The target is phosphoglycerate dehydrogenase from Bacillota: MKALIIDRVSPVIAKGLQALGAEVDIKILPSVDELKEMLPEYDLLVMRVDPKIGRDILDAAAKRVKMIAVCAAGTNHIDLEYARELGIRVQNAPGINCNAVAELVISKMIDLSRFTMEANQEVQQEGIWNKYKYTGHELGGHVLGIIGLGKIGSRVAELARAFNMKVAAYDPYVDAAAMKEKGADKAETLEELCAISDYISLHTPLTGETRGMISEKEFAQMKDGAILINCARGGVVDEAAAKAALLSGKLAGFSTDVLVNELAGKGLGDNARLESELFGVRGFTASPHIGGSTHEAYDGIGEHIVGKVAEFFGLN

The starting minibinder is: MSKESFRQFYESEYGDASDEEIEPQYESTLELIEEAIAKGDEEMLLELLSFADDPESKARMFLARR

Computed backbone of the complex, before any changes:
């Protein structure tokens, strides 16, 4: 079996495939023309989210490629219907990064509650050593409201309870008994969740039900000084409403790993730029969609992919 | 536009989901896509088609038919 790796993936993949007896070639981010020329010589393509895999690349792959292994959860950059028509298996890695995302959620809650980023900036820029300015809150004894109790939301609940938080969840598709098993008390409505929560964390896909789901109405239902965390998807939070809530003092903080216009800003590599009306607003912090960006998550994805490849090709 | 592609997208982000969960999520998303097409709202249409393969081409195709 001959494999082509075209992106920066965990070294677990090359090592695991070679241990299975595969010949592994690595060509990082080839041009589309280079990729089309190479693909007829391989049984397996290993990639992440680039490039877009359309009909032309799939036609070249179909001469020999039997599987495209995607070292990510998402596959919308691949024409899945056409791949299926050509008999090419597309194998992704869903849910492997849930602990990495959940840890980032906890860190954002702590950073906002303890002013760690603001305090660090003041020390680094000014040398000011003010022991009295940054009195914050412990997480323990406070209520975390989780919206969406899937794999990531459940892991967040588990971690939050280890910090002695009370956990409530709103998920219309999870009953109270199932929520209790996951360490959360069911809120029957979004309004109820907003009213009882000191911290709110979002863990829903972007859908017709969840687009703009947190807007002016929902902010008005929150406790004064609530903290909002979005490590799910841009578009779930109405960002103009979030800015207004921060400026009014309704929100004490909003930290996000995602933004609504994120897709418009991608594609410039290390120089990618994004604009947001939230930048510079006090109480707002952001990270650049790094929720799944850990060595442990990448290694776990790699192990998952190697296991699926071994199964598909019948290797030991 | 297929429900199976939507389920794959949804489960990749949320985790295993029953038909009782997928159906209303898919239906609400299709309704909003239809609204975006009617209004010629390309940004919303691209956002909502994120579950489909090749969402940019599909958004252009839908808007060109108007």
């Amino acid at each position: 079996m001959k494999a082509l790796i075209i992106d920066r993936v965990s070294p677990v993949i090359a090592k695991g495939l070679q241990a299975l007896g595969a010949e592994v070639d690595i060509k990082i981010l080839p041009s589309v023309d280079e990729l089309k020329e190479m693909l007829p010589e391989y049984d397996l393509l290993v990639m992440r989210v680039d490039p877009k895999i359309g009909r032309d690349i799939l036609d070249a792959a179909a001469k020999r490629v039997k599987m495209i292994a995607v070292c990510a959860a998402g596959t919308n950059h691949i024409d899945l219907e056409y791949a299926r028509e050509l008999g090419i298996r597309v194998q992704n890695a869903p849910g492997i990064n849930c602990n990495a995302v959940a840890e980032l959620v906890i860190s954002k809650m702590i950073d906002l509650s303890r002013f760690t980023m603001e305090a660090n900036q003041e020390v680094q820029q000014e040398g000011i050593w003010n022991k009295y300015k940054y009195t914050g809150h412990e997480l323990g004894g406070h209520v975390l409201g989780i919206i969406g109790l899937g794999k990531i939301g459940s892991r967040v609940a588990e971690l939050a309870r280890a910090f002695n938080m009370k956990v409530a969840a709103y998920d219309p598709y999870v009953d109270a008994a199932a929520m209790k098993e996951k360490g959360a008390d069911k809120a029957e409505t979004l309004e109820e969740l907003c009213a009882i929560s000191d911290y709110i964390s979002l863990h829903t896909p972007l859908t017709g039900e969840t687009r703009g789901m947190i807007s002016e109405k929902e902010f008005a239902q929150m406790k004064d000084g609530a903290i909002l965390i979005n490590c799910a998807r841009g578009g779930v939070v109405d960002e103009a409403a979030a800015k207004a809530a921060l400026l009014s003092g309704k929100l004490a903080g909003f930290s996000t790993d995602v933004l609504v216009n994120e897709l418009a800003g991608k594609g410039l590599g290390d120089n990618a730029r994004l604009e947001s009306e939230l930048f510079g607003v006090r109480g707002f912090t952001a990270s650049p969609h790094i929720g799944g960006s850990t060595h442990e998550a990448y290694d776990g994805i790699g192990e998952h992919i190697v296991g699926k490849v071994a199964e598909f090709f019948g290797l030991n | 536009m297929s429900k199976e592609s939507f389920r794959q997208f949804y489960e990749s982000e949320y985790g295993d989901a029953s038909d009782e969960e997928i159906e209303p999520q898919y239906e609400s998303t299709l309704e909003l896509i239809e609204e975006a097409i009617a209004k010629g709202d390309e940004e919303m249409l691209l956002e909502l088609l994120s579950f489909a393969d090749d969402p940019e081409s599909k958004a252009r195709m839908f808007l060109a038919r108007r």

All structures and effects on binding described here are computed predictions, not measurements.

The first variant carries F9->Y in the binder's helix 1 and D53->F in a loop, and computed binding goes up. Y9 keeps the old ring's contact with target P205, and its hydroxyl adds a hydrogen bond to the backbone of target L206. D53 places a negative charge beside target D79, whereas F53 lies along target residues N76 to D79 and takes over binder D54's backbone hydrogen bond to N76. Either mutation could outweigh the salt bridges lost to target K52 and R211. Both enter the working design, the best so far and the base for further mutations.

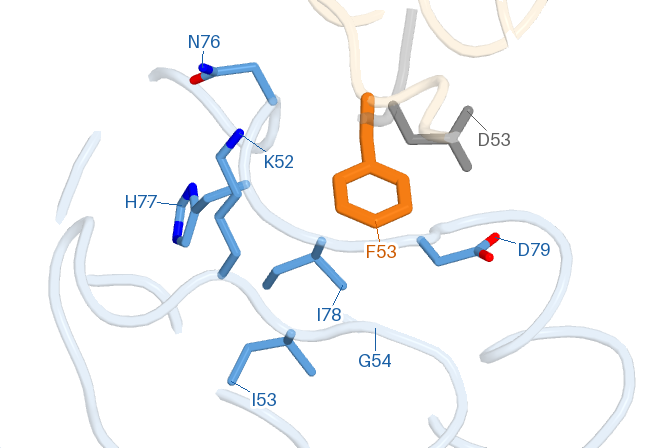
D53->F, with the old side chain in gray, the new one in orange, and target residues including N76, H77, I78 and D79 in blue. Here and below, any dashes link polar atoms that lie close in one sampled model; some don't hold up in repeat predictions, and the text doesn't count them.

Next come Y10->I in helix 1 and L46->F in helix 3, which together are expected to hurt greatly. In the working design, Y10 rests against target P205 and T207, and L46 against target L263 and A264. The variant cannot be placed reliably, so its contacts are unknown. Isoleucine may cover too little surface, or phenylalanine may fit poorly. Neither is kept.

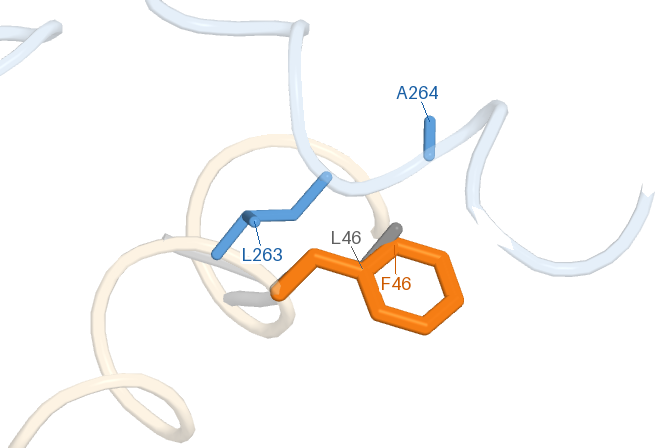
L46->F beside target L263 and A264.

With L32->K in helix 2 and F53->L in the loop, the design ranks worse. L32 touches target G208 and R211, while K32 keeps only G208, perhaps because lysine and arginine repel. L53 merely grazes target N76, giving up the ring's broad contact. Either loss could matter, and the working design stands.

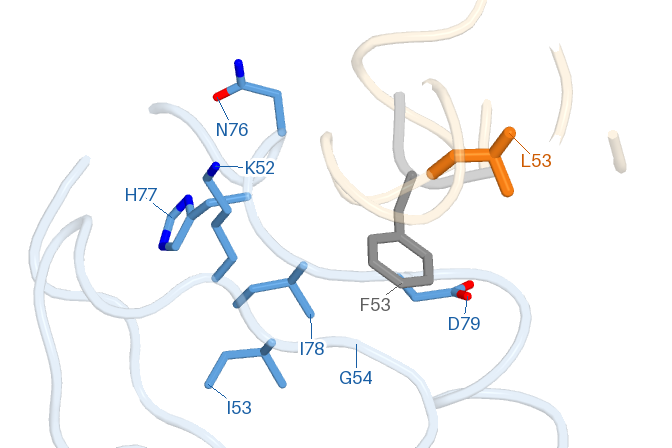
F53->L with target K52 to G54 and N76 to D79.

Pairing Q25->F in helix 2 with R60->E in helix 4 is computed to be very unfavorable. No dependable bound structure emerges. Q25 hydrogen-bonds to target T207 and E209, which a phenylalanine side chain cannot do. R60 sits near the likewise positive target K52, but any benefit from reversing its charge is hidden in this pair. Both mutations are dropped.

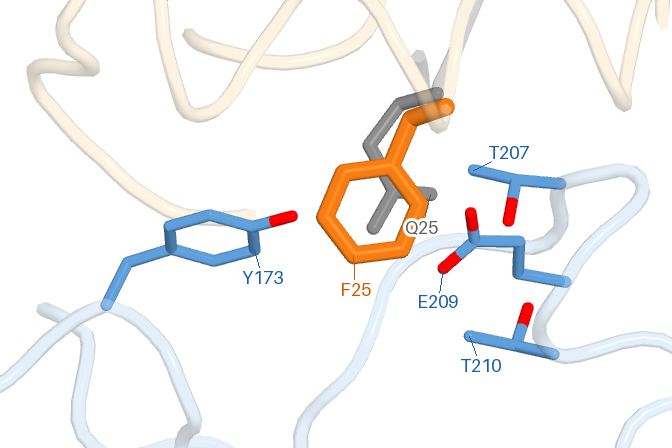
Q25->F among target Y173, T207, E209 and T210.

E4->D in helix 1 and T29->L in helix 2 send computed binding sharply down. The binder's position becomes uncertain, leaving only the old contacts as clues. The shorter aspartate may not maintain E4's salt bridge to target R84, and leucine lacks T29's hydroxyl for bonding to the backbone of target G208. E4 and T29 stay.

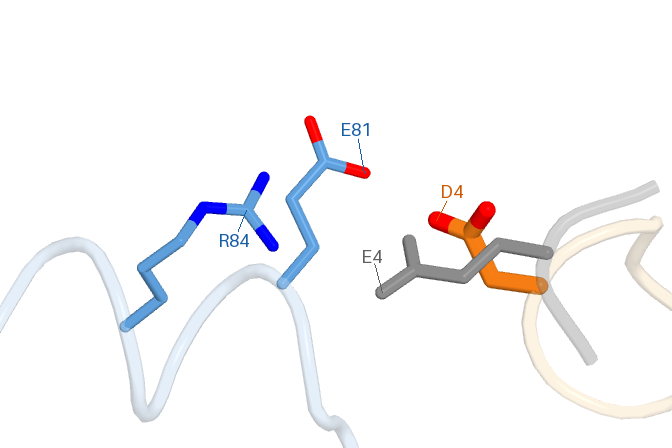
E4->D near target E81 and R84.

A variant with E20->P in helix 2 and S50->T in helix 3 ranks far worse. E20 only brushes target Y173, while S50 hydrogen-bonds to target N76 and R233. The new contacts cannot be read with confidence. Proline restricts the backbone and threonine branches close to it, so either might disturb its helix. The pair is set aside.

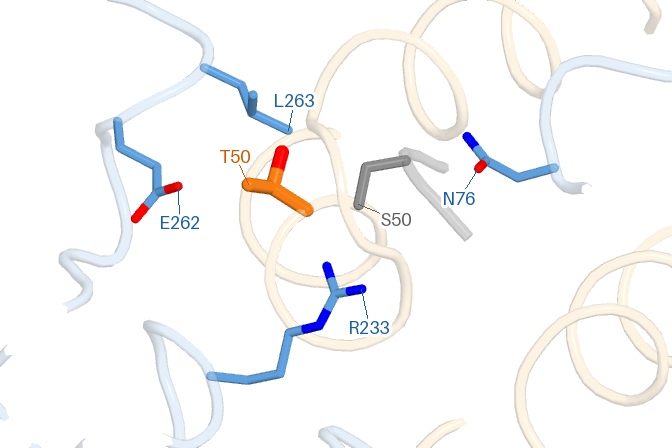
S50->T, overlaid on the working design's pose, with target N76, R233, E262 and L263.

F6->V and S12->V, both in helix 1, are expected to hurt substantially. F6 leans on target T207 and S12 on target A73, but the variant has no trustworthy placement. Valine removes an aromatic surface at one position and adds branched bulk at the other, and it generally suits helices poorly. Neither mutation carries forward.

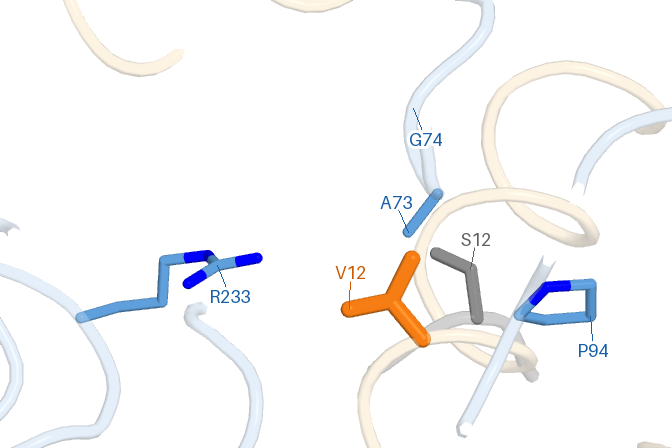
S12->V with target A73, G74, P94 and R233.

S12->V returns alongside S50->N, and computed binding goes down. V12 still meets target A73. N50 keeps the backbone hydrogen bond to target N76 and trades the bond to target R233 for contact with target L263. These changes do not clearly explain the decline, and the variant is discarded. Its milder result hints that F6->V contributes to the previous, larger drop.

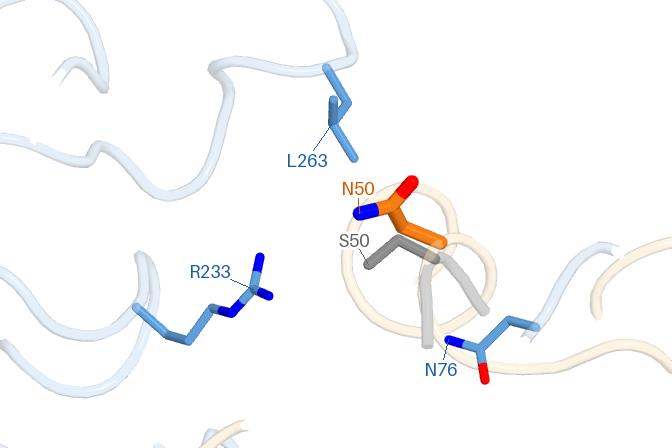
S50->N beside target N76, R233 and L263.

The combination of E13->K in helix 1 and F51->Y in the loop is computed to be strongly unfavorable. E13 touches target P205 and forms a salt bridge with target R233, so lysine would probably turn attraction into repulsion. F51 lightly contacts target N76, L206 and R233, where an added hydroxyl may not fit. The modelled complex is too uncertain to check either idea, and the working design is unchanged.

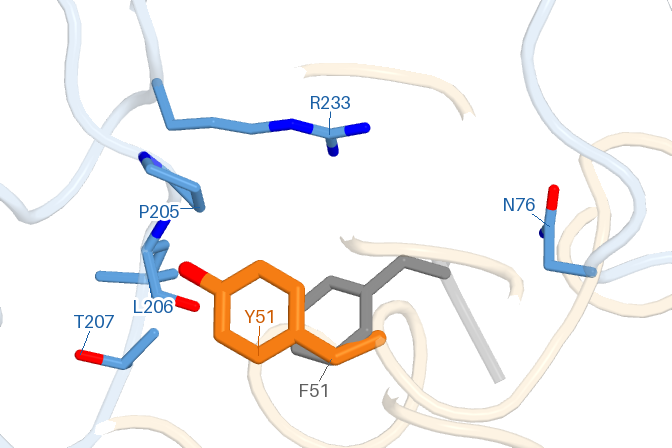
F51->Y, overlaid on the working design's pose, with target residues including N76, L206 and R233.

Making E43->M and L46->F in helix 3 gives a variant that ranks worse. M43 preserves the contact with target N261, but F46 only skims target L263 and loses target A264. A larger hydrophobic side chain need not pack better. Neither mutation is adopted, though the smaller penalty here suggests that Y10->I contributes to the earlier result with L46->F.

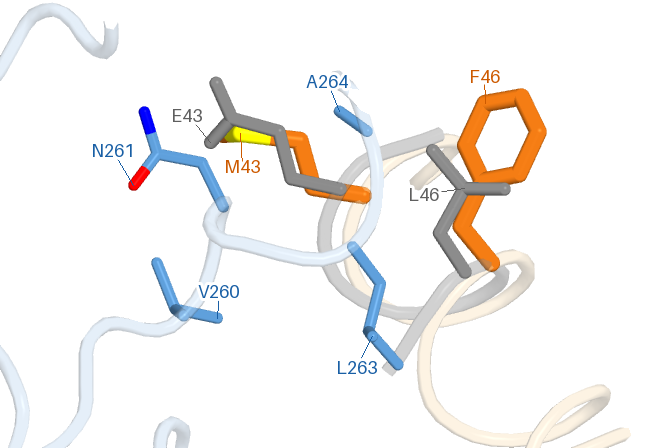
E43->M and L46->F with target V260, N261, L263 and A264.

When Y9->F in helix 1 accompanies R60->M in helix 4, computed binding goes down steeply. The reversion removes the hydroxyl that bonds to the backbone of target L206, and methionine removes a positive charge near target K52. No reliable binding arrangement is found. The starting design docks with F9, so the missing hydroxyl may not be the whole explanation. Y9 and R60 remain.

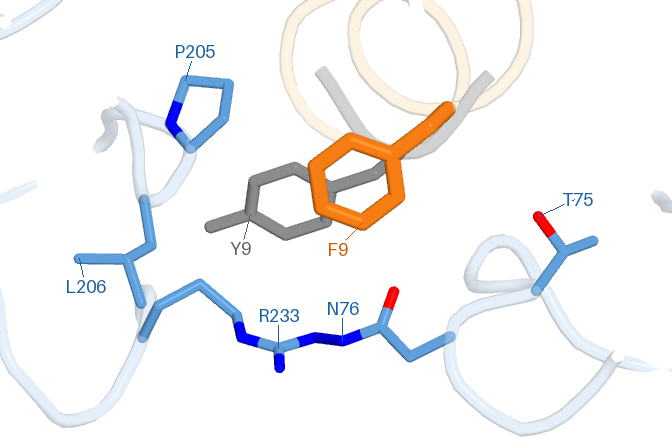
Y9->F near target residues including P205, L206 and R233.

K39->E in helix 2 and E43->D in helix 3 are together expected to help. Neither K39 nor E39 makes a lasting target contact, and D43 touches target N261 as E43 does. Elsewhere, binder F53 gains contact with target G54, while binder L48 loses target L206. The contacts offer no clear reason for the gain. Both mutations join the working design.

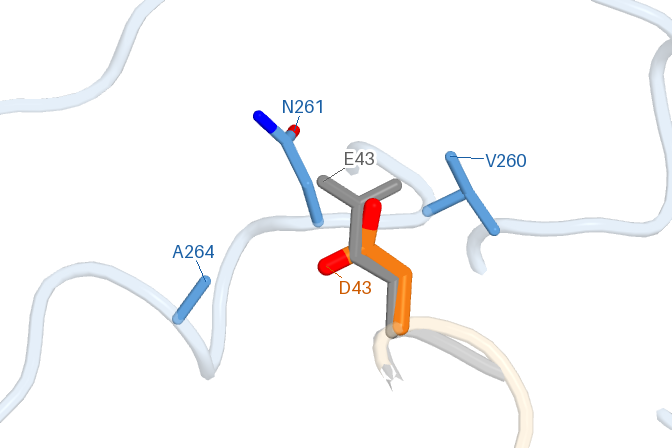
E43->D beside target V260, N261 and A264.

Adding L32->S in helix 2 and S50->Q in helix 3 is computed to be favorable. S32 replaces leucine's packing with hydrogen bonds to target R211, and binder E39 now forms a salt bridge with that arginine. Q50 keeps the backbone bond to target N76, adds a side-chain bond to it, and reaches target L263. Like N50, it gives up the bond to target R233, so that bond appears dispensable, and glutamine's extra length may be what separates the two. The gain cannot be assigned to one mutation, and both are kept.

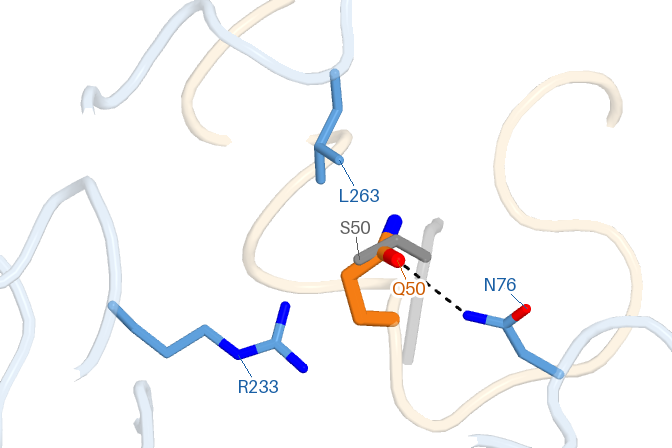
S50->Q with target N76, R233 and L263.

With Y14->M in helix 1 and Q25->H in helix 2, the design ranks far worse. Y14 lies against target G148 to G150, D171 and P205, and hydrogen-bonds to D171 and, backbone to backbone, to target K151. M14 retains only the G148 and P205 contacts. H25 still bonds to target T207 and gains contact with target Y173, but loses the bond to target E209. Both mutations shed hydrogen bonds, which plausibly explains the drop, and neither is retained.

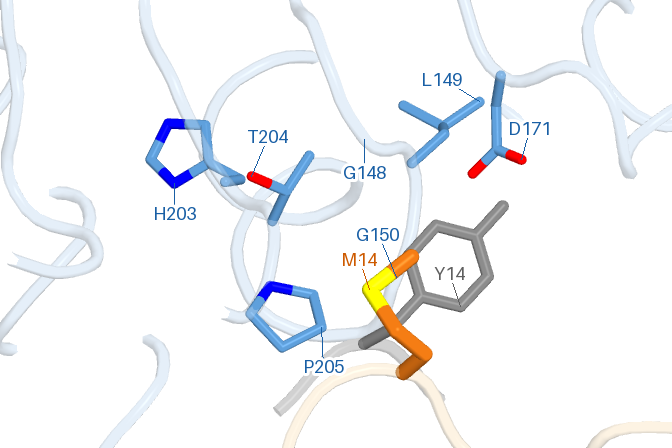
Y14->M among target residues including G148, L149, G150, D171 and P205.

The best design overall carries F9->Y, L32->S, K39->E, E43->D, S50->Q and D53->F. It ranks far better than the start, and its interface is predicted with confidence. Its sequence is: MSKESFRQYYESEYGDASDEEIEPQYESTLESIEEAIAEGDEDMLLELLQFAFDPESKARMFLARR

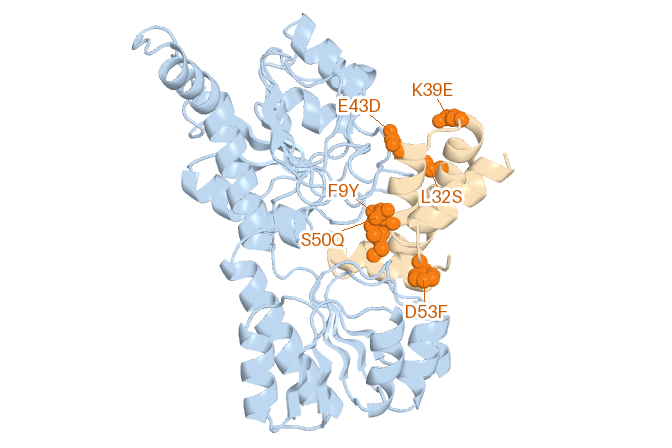
The whole final complex, with the target in pale blue, the binder in pale orange, and side chains that differ from the start as orange spheres.

Because every mutation is tested in a pair, the lessons for single positions are inferences. The predictions favor aromatic side chains at binder positions 6, 9, 10 and 14, covering target P205 to T207 and G148 to G150, with tyrosine hydroxyls at 9 and 14 bonding to target L206 and D171. They also favor phenylalanine over aspartate or leucine at binder position 53. In the final model, that ring spreads across target K52, I53 and H77 to D79, while binder D54 again holds the backbone bond to target N76.

Around these rings, the predictions favor polar side chains: binder Q25 and T29 for target T207 to E209, binder S32 for target R211, and binder Q50 for target N76. Acids suit the arginines, with binder E13 and E47 facing target R233 and binder E35 and E39 facing target R211. The results argue against shrinking the binder's aromatics, making positions 25 or 29 hydrophobic, enlarging L46, or placing a positive charge opposite either target arginine.